# Side-chain swaps in an antibody Fv against ycf53

The target is the uncharacterized protein ycf53 from Cyanidium caldarium.

Target sequence: MNRIRFISLILNLDSCDSNIQEYSRLAYVHDLNKLMDENFVSLLLIILKLAKNSKRLQPTYHNVYLFNLLKSYALSEIDGYVLGHFSRGFVNTLMHYKNAQYETLESLLSANNFFEANKFTQQILLELAGEQSKQRNWMYFTDVHSINHQSVSDLNHLWELYSQGNFGFSIQKRIWISVNKNWKKFWKKIGWINSNSKWLKYPGEFMWAVNAPPGHLPLFNQLRGVYVLEFIFDYYL

Starting Fv, numbered sequentially along each chain: VH: QVQLVQSGAEVKKPGASVKVSCETSGYTFTSYGISWVRQAPGHGLEWMGWIIAYFGDTNYAQKLQGRVTMTTDTSTSTAYMELRSLRSDDTAVYYCARDEWFGESAFDIWGQGTLVTVSS VL: DIQMTQSPSSVSASVGDRVTITCRASQGISSWLAWFQHKPGKAPKLLIYSASSLQSGVPSRFSGSGSGTDFTLTISSLQPEDFATYYCQQYNRYPLTFGQGTRLEIK

This is the structural model for those sequences.
Amino acid sequence: MNRIRFISLILNLDSCDSNIQEYSRLAYVHDLNKLMDENFVSLLLIILKLAKNSKRLQPTYHNVYLFNLLKSYALSEIDGYVLGHFSRGFVNTLMHYKNAQYETLESLLSANNFFEANKFTQQILLELAGEQSKQRNWMYFTDVHSINHQSVSDLNHLWELYSQGNFGFSIQKRIWISVNKNWKKFWKKIGWINSNSKWLKYPGEFMWAVNAPPGHLPLFNQLRGVYVLEFIFDYYL
Amino acid sequence: QVQLVQSGAEVKKPGASVKVSCETSGYTFTSYGISWVRQAPGHGLEWMGWIIAYFGDTNYAQKLQGRVTMTTDTSTSTAYMELRSLRSDDTAVYYCARDEWFGESAFDIWGQGTLVTVSS
Amino acid sequence: DIQMTQSPSSVSASVGDRVTITCRASQGISSWLAWFQHKPGKAPKLLIYSASSLQSGVPSRFSGSGSGTDFTLTISSLQPEDFATYYCQQYNRYPLTFGQGTRLEIK
């Protein structure tokens, strides 16, 4: 019974979509560690490979979490062989992202290395904005217009999936709208400024874990104004 | 080619105010912050606070709260530090330094320093 | 506030000597530590950032190491222009704080 529910969650086959209980699913998934044995792990990996081949599997933060869990239990040669078909990363494999840098970003996120994932996200954005932004090591405000819409969407999708819906530009946008687009209220709500409205010191005063405030990551440098982030919110999300 | 050029030395009496300027060139002024650091004779370096050039947001050392005001003028790419109610122990060389809030580096470019002498 | 304590307070050394200066933070600062060289009448000069990264234009005889609370600046072969006061500075959190300085003097 619990194993059948596990299979349903990892395959995203639960069609009872009442916007249910995303937190409840997550808590239930955390308890599922007790169901793992080597035969069930191998079965799930084989099922995932077959579902991948049928092109019906879509990534969710549930199955991203469950896949990482399966990887931690995978010991057999057949498990290693099946995992080889996801060598680009679970999400990258399922979504066929075109930018090879998203494989590195996914690897950092899957390891909960949010500090390096954040730094790498800044590097990706600079490269997408053009050679001059990359060489300057910061984005001039007009450079944002050169960024491909899909690239921002894909980058955001990875952040959402590997943070259990806590991080990403989309989460930041939602919070920004919820405070009537007031930037200081937004920065305080996502934890970039403290209760005294003072900017936190990068990097030591920021939180590099999933328990940070909703929307806390990825960081975006505000010293150069709000235009770039506002453009991302308004036009790319 | 990045430069921070500060105003000249000043002599003040106790209770007066001083306003030191820091004119920047060779980079986009509104893309960085400015920190102020001072050194009293015979003492080490002391961070006073910083200002975001774009927003004018500040963070002052607690010791100086209420006596210091940092401002910017984006039209001239200049930062200012004003210290009020001067005391003899405010005699120091005052430096501005370029501050990169969102980076791994420290103060990479400094002004030449401004000597402020507070004496009766 | 994070207190930064340097040791020694001064060092007498000869050209060609290897010099080591230490810096201890009152609490963990990861690798967010810089070293500055300061000569009378001049602005401080950044030597090392992120505990061990050499600033552009700084000679390779300067090196930094450490993480957490204990950090070291090393000058591998002292040159005449290296006689100065050296400061460590933490930039892990506000307020930014400096060590009290180490004066490096010619023997």

All structures and effects of swaps described here are computed predictions, not measurements.

## Mutant 1: heavy-chain Y54T and F102S

In the starting baseline, heavy-chain Y54 lies against target R224 and G225, while heavy-chain F102 meets target Q122, Y202, L219 and N221. Following Y54T and F102S, the complex is predicted to be far less stable.

No reliable binding pose emerges. Trading aromatic rings for small polar groups probably removes too much packing, though neither swap is tested alone.

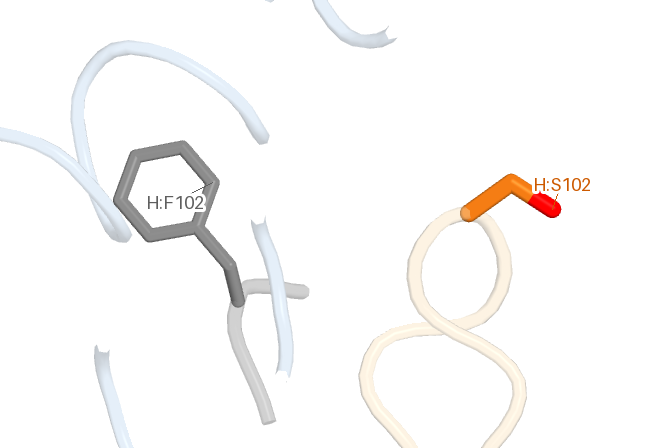
Heavy-chain F102S, with the old binder overlaid on the new pose: the old side chain is gray, the new one orange, and target residues, blue elsewhere, are too distant to draw. Dashes in these pictures mark polar contacts in a single prediction; only those that persist from model to model count as bonds in the text.

## Mutant 2: heavy-chain E104Q and A106D

Heavy-chain E104 forms a salt bridge with target K119, and heavy-chain A106 has no steady contact. The E104Q/A106D variant is predicted to bind far less tightly than the baseline.

Its placement is uncertain, so contacts cannot explain the drop. Moving a negative charge along CDR-H3 may disturb the loop.

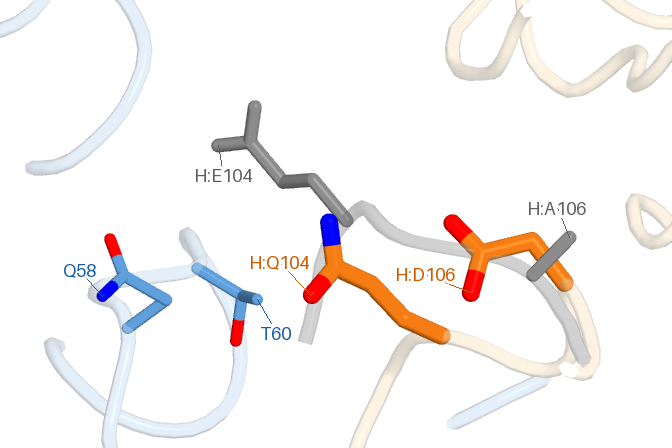
Heavy-chain E104Q and A106D near target Q58 and T60, with the old binder overlaid on the new pose.

## Mutant 3: heavy-chain F55H and N59Y

In CDR-H2, heavy-chain F55 contacts target W187, Q222, G225 and V226, and heavy-chain N59 touches target K198. If F55H and N59Y are introduced, predicted binding stays about the same, and the baseline stands.

The histidine keeps target W187 and hydrogen-bonds to the backbone of target Q222, while the tyrosine still meets target K198. The new bond may offset the lost packing.

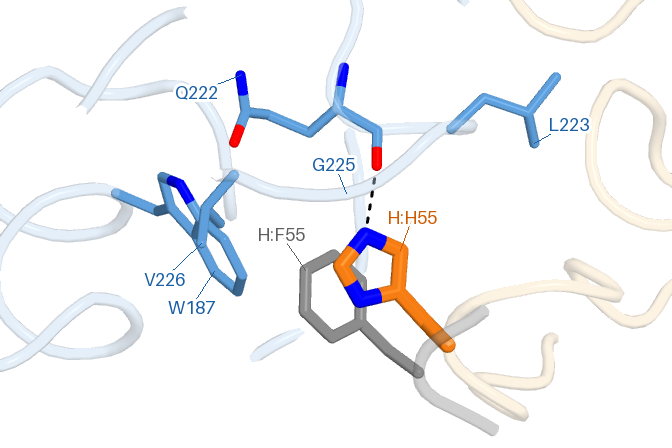
Heavy-chain F55H among target W187, Q222, L223, G225 and V226.

## Mutant 4: heavy-chain I52T, A106D and I109Y

Heavy-chain I52 rests on target W199 and L223, whereas heavy-chain A106 and I109 make no lasting contact. For the I52T/A106D/I109Y variant, the modelled interface binds better, and this becomes the baseline.

The threonine keeps only target L223, the tyrosine stays out of steady contact, and the aspartate forms a salt bridge with target K201. That charge pair is a plausible contributor, but it is not isolated. A106D also appears in mutant 2, so its companions evidently matter.

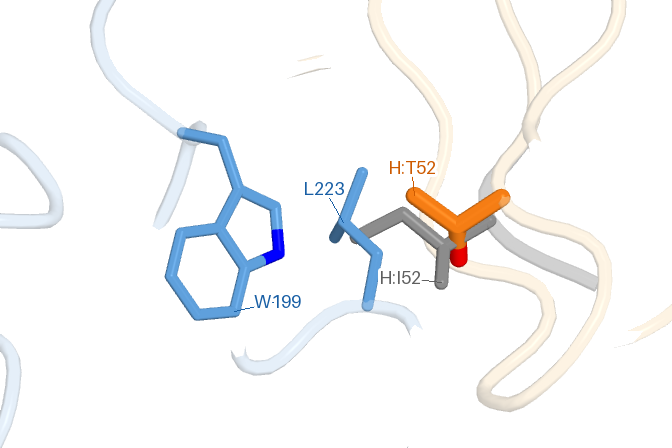
Heavy-chain I52T beside target W199 and L223.

## Mutant 5: heavy-chain W101V and light-chain N92H

Heavy-chain W101 nestles among target W192, W199, F206, N221 and L223 and hydrogen-bonds to the target L200 backbone. Light-chain N92 grazes target K201, G204 and E205. With W101V and N92H installed, the Fv is predicted to be an inferior binder.

The valine reaches only target L223, and the histidine rests on target G204. The likely cost is the indole, whose broad surface and NH donor valine cannot replace.

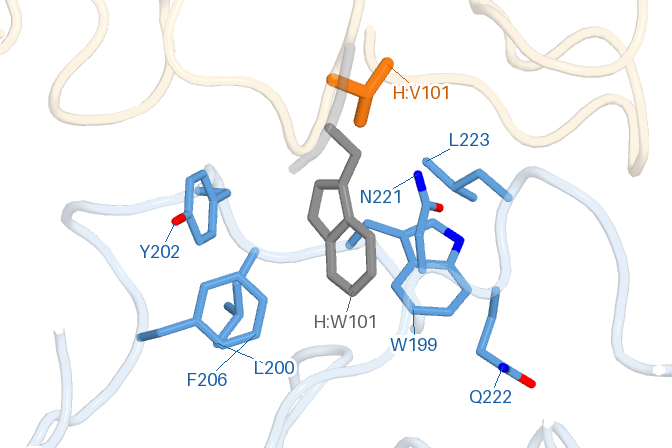
Heavy-chain W101V with target W199, L200, F206, N221 and L223.

## Mutant 6: heavy-chain T52S, E104Y and S105E

Heavy-chain T52 touches target L223, heavy-chain E104 pairs with target K119, and heavy-chain S105 has no steady partner. Following T52S, E104Y and S105E, the modelled complex is about equally stable, so the baseline stays.

The serine keeps target L223, and the new glutamate finds no partner. The tyrosine lies against target F115, K119 and Y202, hydrogen-bonding to the last, which may compensate for the lost salt bridge.

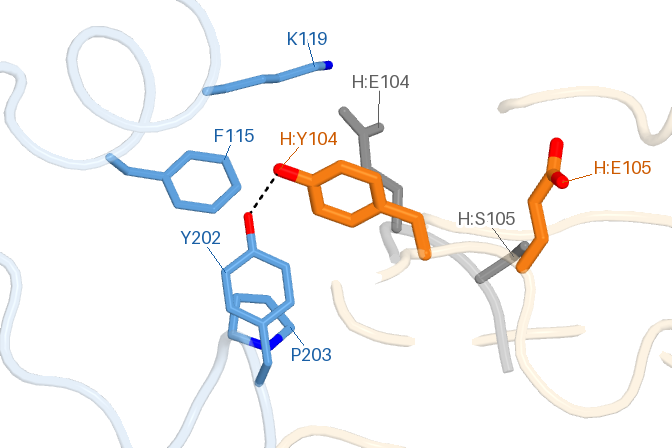
Heavy-chain E104Y and S105E with target F115, K119, Y202 and P203.

## Mutant 7: heavy-chain N59Y and F102S

Heavy-chain N59 now only brushes target K198 and W199, while heavy-chain F102 still contacts target Q122, Y202, L219 and N221. The N59Y/F102S variant is expected to bind far less tightly than the baseline.

It has no dependable pose. Because N59Y is tolerated in mutant 3 and F102S recurs from mutant 1, suspicion falls on serine replacing a hydrophobic side chain.

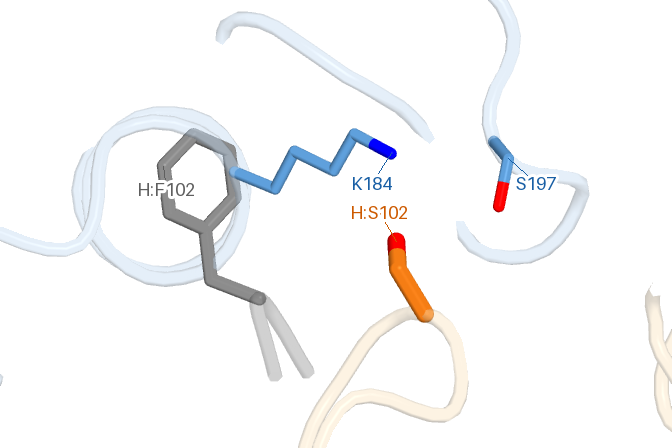
Heavy-chain F102S near target K184 and S197, with the old binder overlaid on the new pose.

## Mutant 8: heavy-chain T52S and G103H

Heavy-chain T52 sits against target L223, and heavy-chain G103 skims target Y202. If T52S and G103H are introduced, predicted binding improves slightly, and both join the baseline.

The serine only grazes target L223, and the histidine brushes target N137 and Y202. These faint contacts do not explain the small gain.

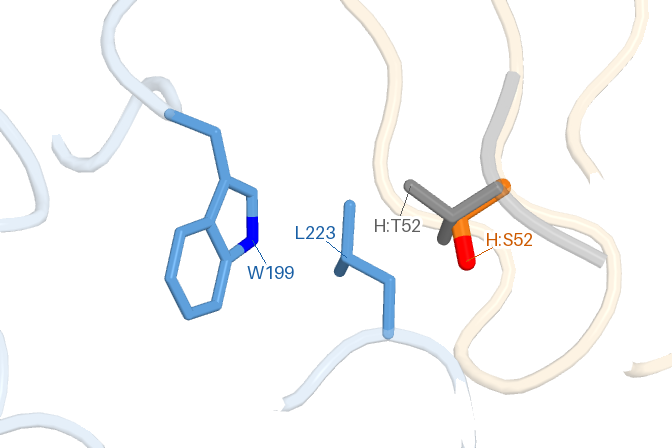
Heavy-chain T52S beside target W199 and L223.

## Mutant 9: heavy-chain S52W and W101V, light-chain R93Y

In this baseline, heavy-chain S52 grazes target L223, heavy-chain W101 contacts target N221 and L223, and light-chain R93 leans on target E205. For the S52W/W101V/R93Y variant, the interface is computed to bind far worse.

The Fv cannot be placed with confidence. The drop exceeds that of mutant 5, which shares W101V, so crowding by the new tryptophan or loss of the arginine may add to the damage.

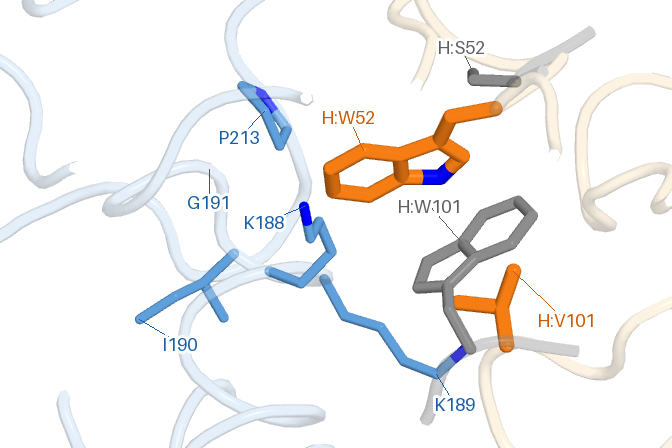
Heavy-chain W101V and S52W near target K188, K189, I190, G191 and P213, with the old binder overlaid on the new pose.

## Mutant 10: heavy-chain F102I, H103S and S105N

Heavy-chain F102 now contacts target Y202, F206, L219, F220 and N221. Heavy-chain H103 brushes target N137 and Y202, and heavy-chain S105 remains unpartnered. With F102I, H103S and S105N installed, the Fv is a superior binder in the prediction and becomes the baseline.

The isoleucine holds target Y202, L219 and N221, the serine skims target Y202, and the asparagine makes no steady contact. Heavy-chain S52 and W101 gain packing against target L223 and W192, respectively. A smaller hydrophobic residue may help the loop settle, but the swaps share the credit.

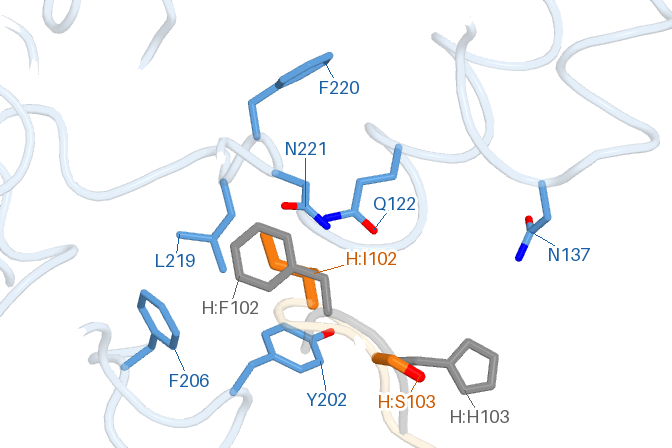
Heavy-chain F102I and H103S with target N137, Y202, F206, L219 and N221.

## Mutant 11: heavy-chain I102L and light-chain S50K

Heavy-chain I102 touches target Y202, L219 and N221, while light-chain S50 in CDR-L2 has no regular contact. Following I102L and S50K, the complex is predicted to be about as stable, and neither swap is kept.

The leucine adds target F206, but the lysine sits near the likewise positive target K119. Packing and repulsion may cancel, or both may matter little.

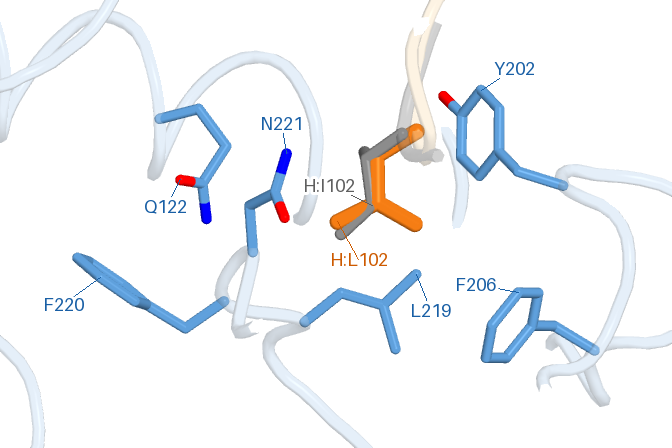
Heavy-chain I102L among target Y202, F206, L219 and N221.

## Mutant 12: light-chain W32I

Light-chain W32 in CDR-L1 covers target F115 and P203. The W32I variant is predicted to bind about as tightly as the baseline, which is retained.

The isoleucine keeps only target P203, while light-chain Y91 and N92 gain hydrogen bonds to target K201 and G204, respectively. This lone swap suggests that the large ring is dispensable here.

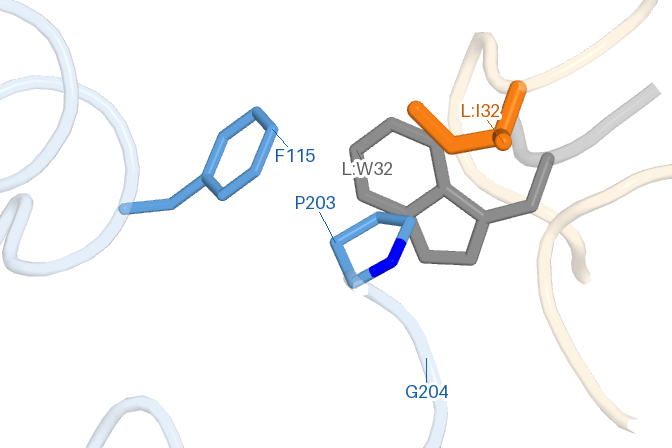
Light-chain W32I beside target F115, P203 and G204.

## Mutant 13: heavy-chain W101I and light-chain Y91I

Heavy-chain W101 again contacts target W192, W199, F206, N221 and L223 and bonds to the target L200 backbone. Light-chain Y91 rests on target P203. If W101I and Y91I are introduced, binding is expected to weaken.

Heavy-chain I101 retains only target L223, and light-chain I91 merely skims target K201, Y202 and P203. The resemblance to mutant 5 points to the missing indole, although the light-chain swap may contribute.

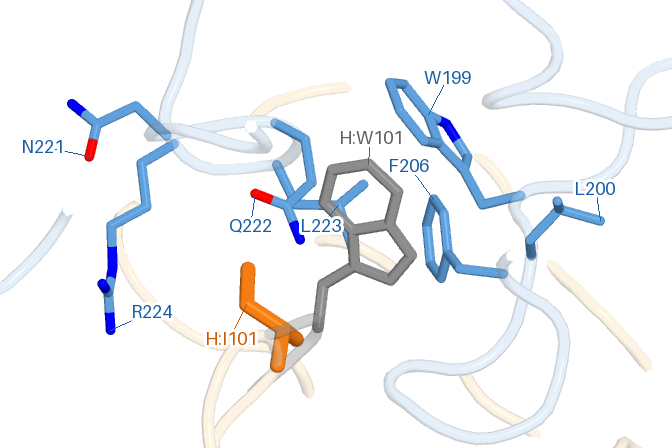
Heavy-chain W101I with target W199, L200, F206, N221 and L223.

## Mutant 14: heavy-chain I102L and light-chain N92H

Heavy-chain I102 meets target Y202, L219 and N221, and light-chain N92 shares a backbone hydrogen bond with target E205. For the I102L/N92H variant, the modelled interface binds much the same, leaving the baseline in place.

The leucine again adds target F206, and the histidine trades the hydrogen bond for contact with target G204. Together with mutant 11, this suggests that leucine and isoleucine are roughly interchangeable here.

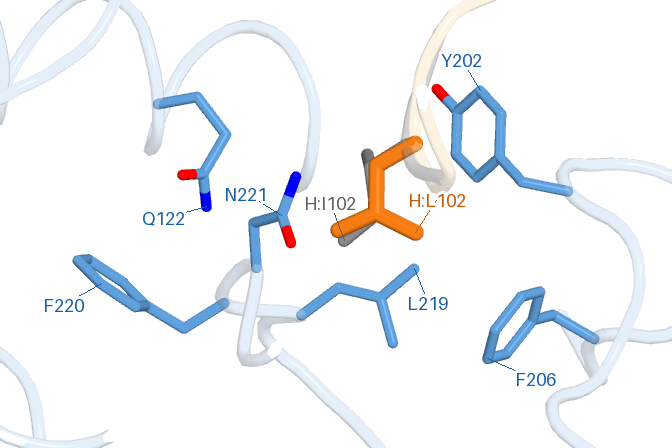
Heavy-chain I102L with target Q122, Y202, F206, L219, F220 and N221.

## The resulting design

Mutant 10 is the best overall and is predicted to bind far better than the starting Fv, with a confidently modelled interface. It carries heavy-chain I52S, F102I, G103S, S105N, A106D and I109Y, with the light chain unchanged.

Final sequence: VH: QVQLVQSGAEVKKPGASVKVSCETSGYTFTSYGISWVRQAPGHGLEWMGWISAYFGDTNYAQKLQGRVTMTTDTSTSTAYMELRSLRSDDTAVYYCARDEWISENDFDYWGQGTLVTVSS VL: DIQMTQSPSSVSASVGDRVTITCRASQGISSWLAWFQHKPGKAPKLLIYSASSLQSGVPSRFSGSGSGTDFTLTISSLQPEDFATYYCQQYNRYPLTFGQGTRLEIK

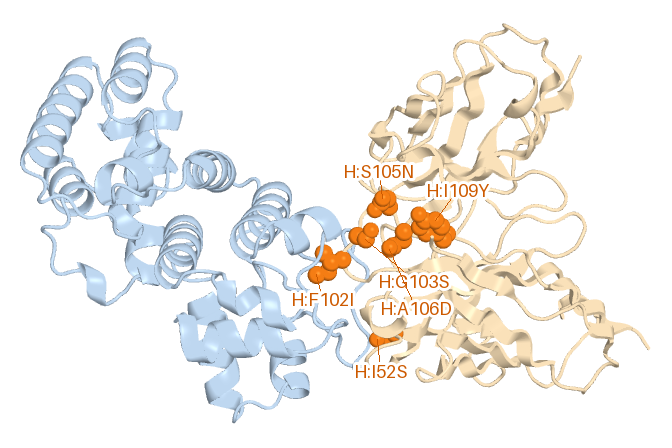
The whole final complex, with the target pale blue, the binder pale orange and side chains that differ from the start as orange spheres.

## What this target wants

The predictions favor a hydrophobic anchor in CDR-H3. Heavy-chain W101 reaches target W192, W199 and F206 while bonding to the target L200 backbone. Heavy-chain position 102 suits isoleucine, leucine or phenylalanine against target Y202 and L219. Nearby, acidic heavy-chain D106 and E104 pair with target K201 and K119, although tyrosine appears workable in place of the glutamate.

Around target L223, the favored design has a small residue at heavy-chain 52 among aromatic heavy-chain W50, Y54 and F55. The light chain lines target K201, P203 and E205, and appears tolerant at its positions 32 and 92.

The predictions argue against serine at heavy-chain 102 and valine or isoleucine at heavy-chain 101, and more tentatively against heavy-chain Y54T, S52W and E104Q. Each of these warnings rests on mutants with combined swaps.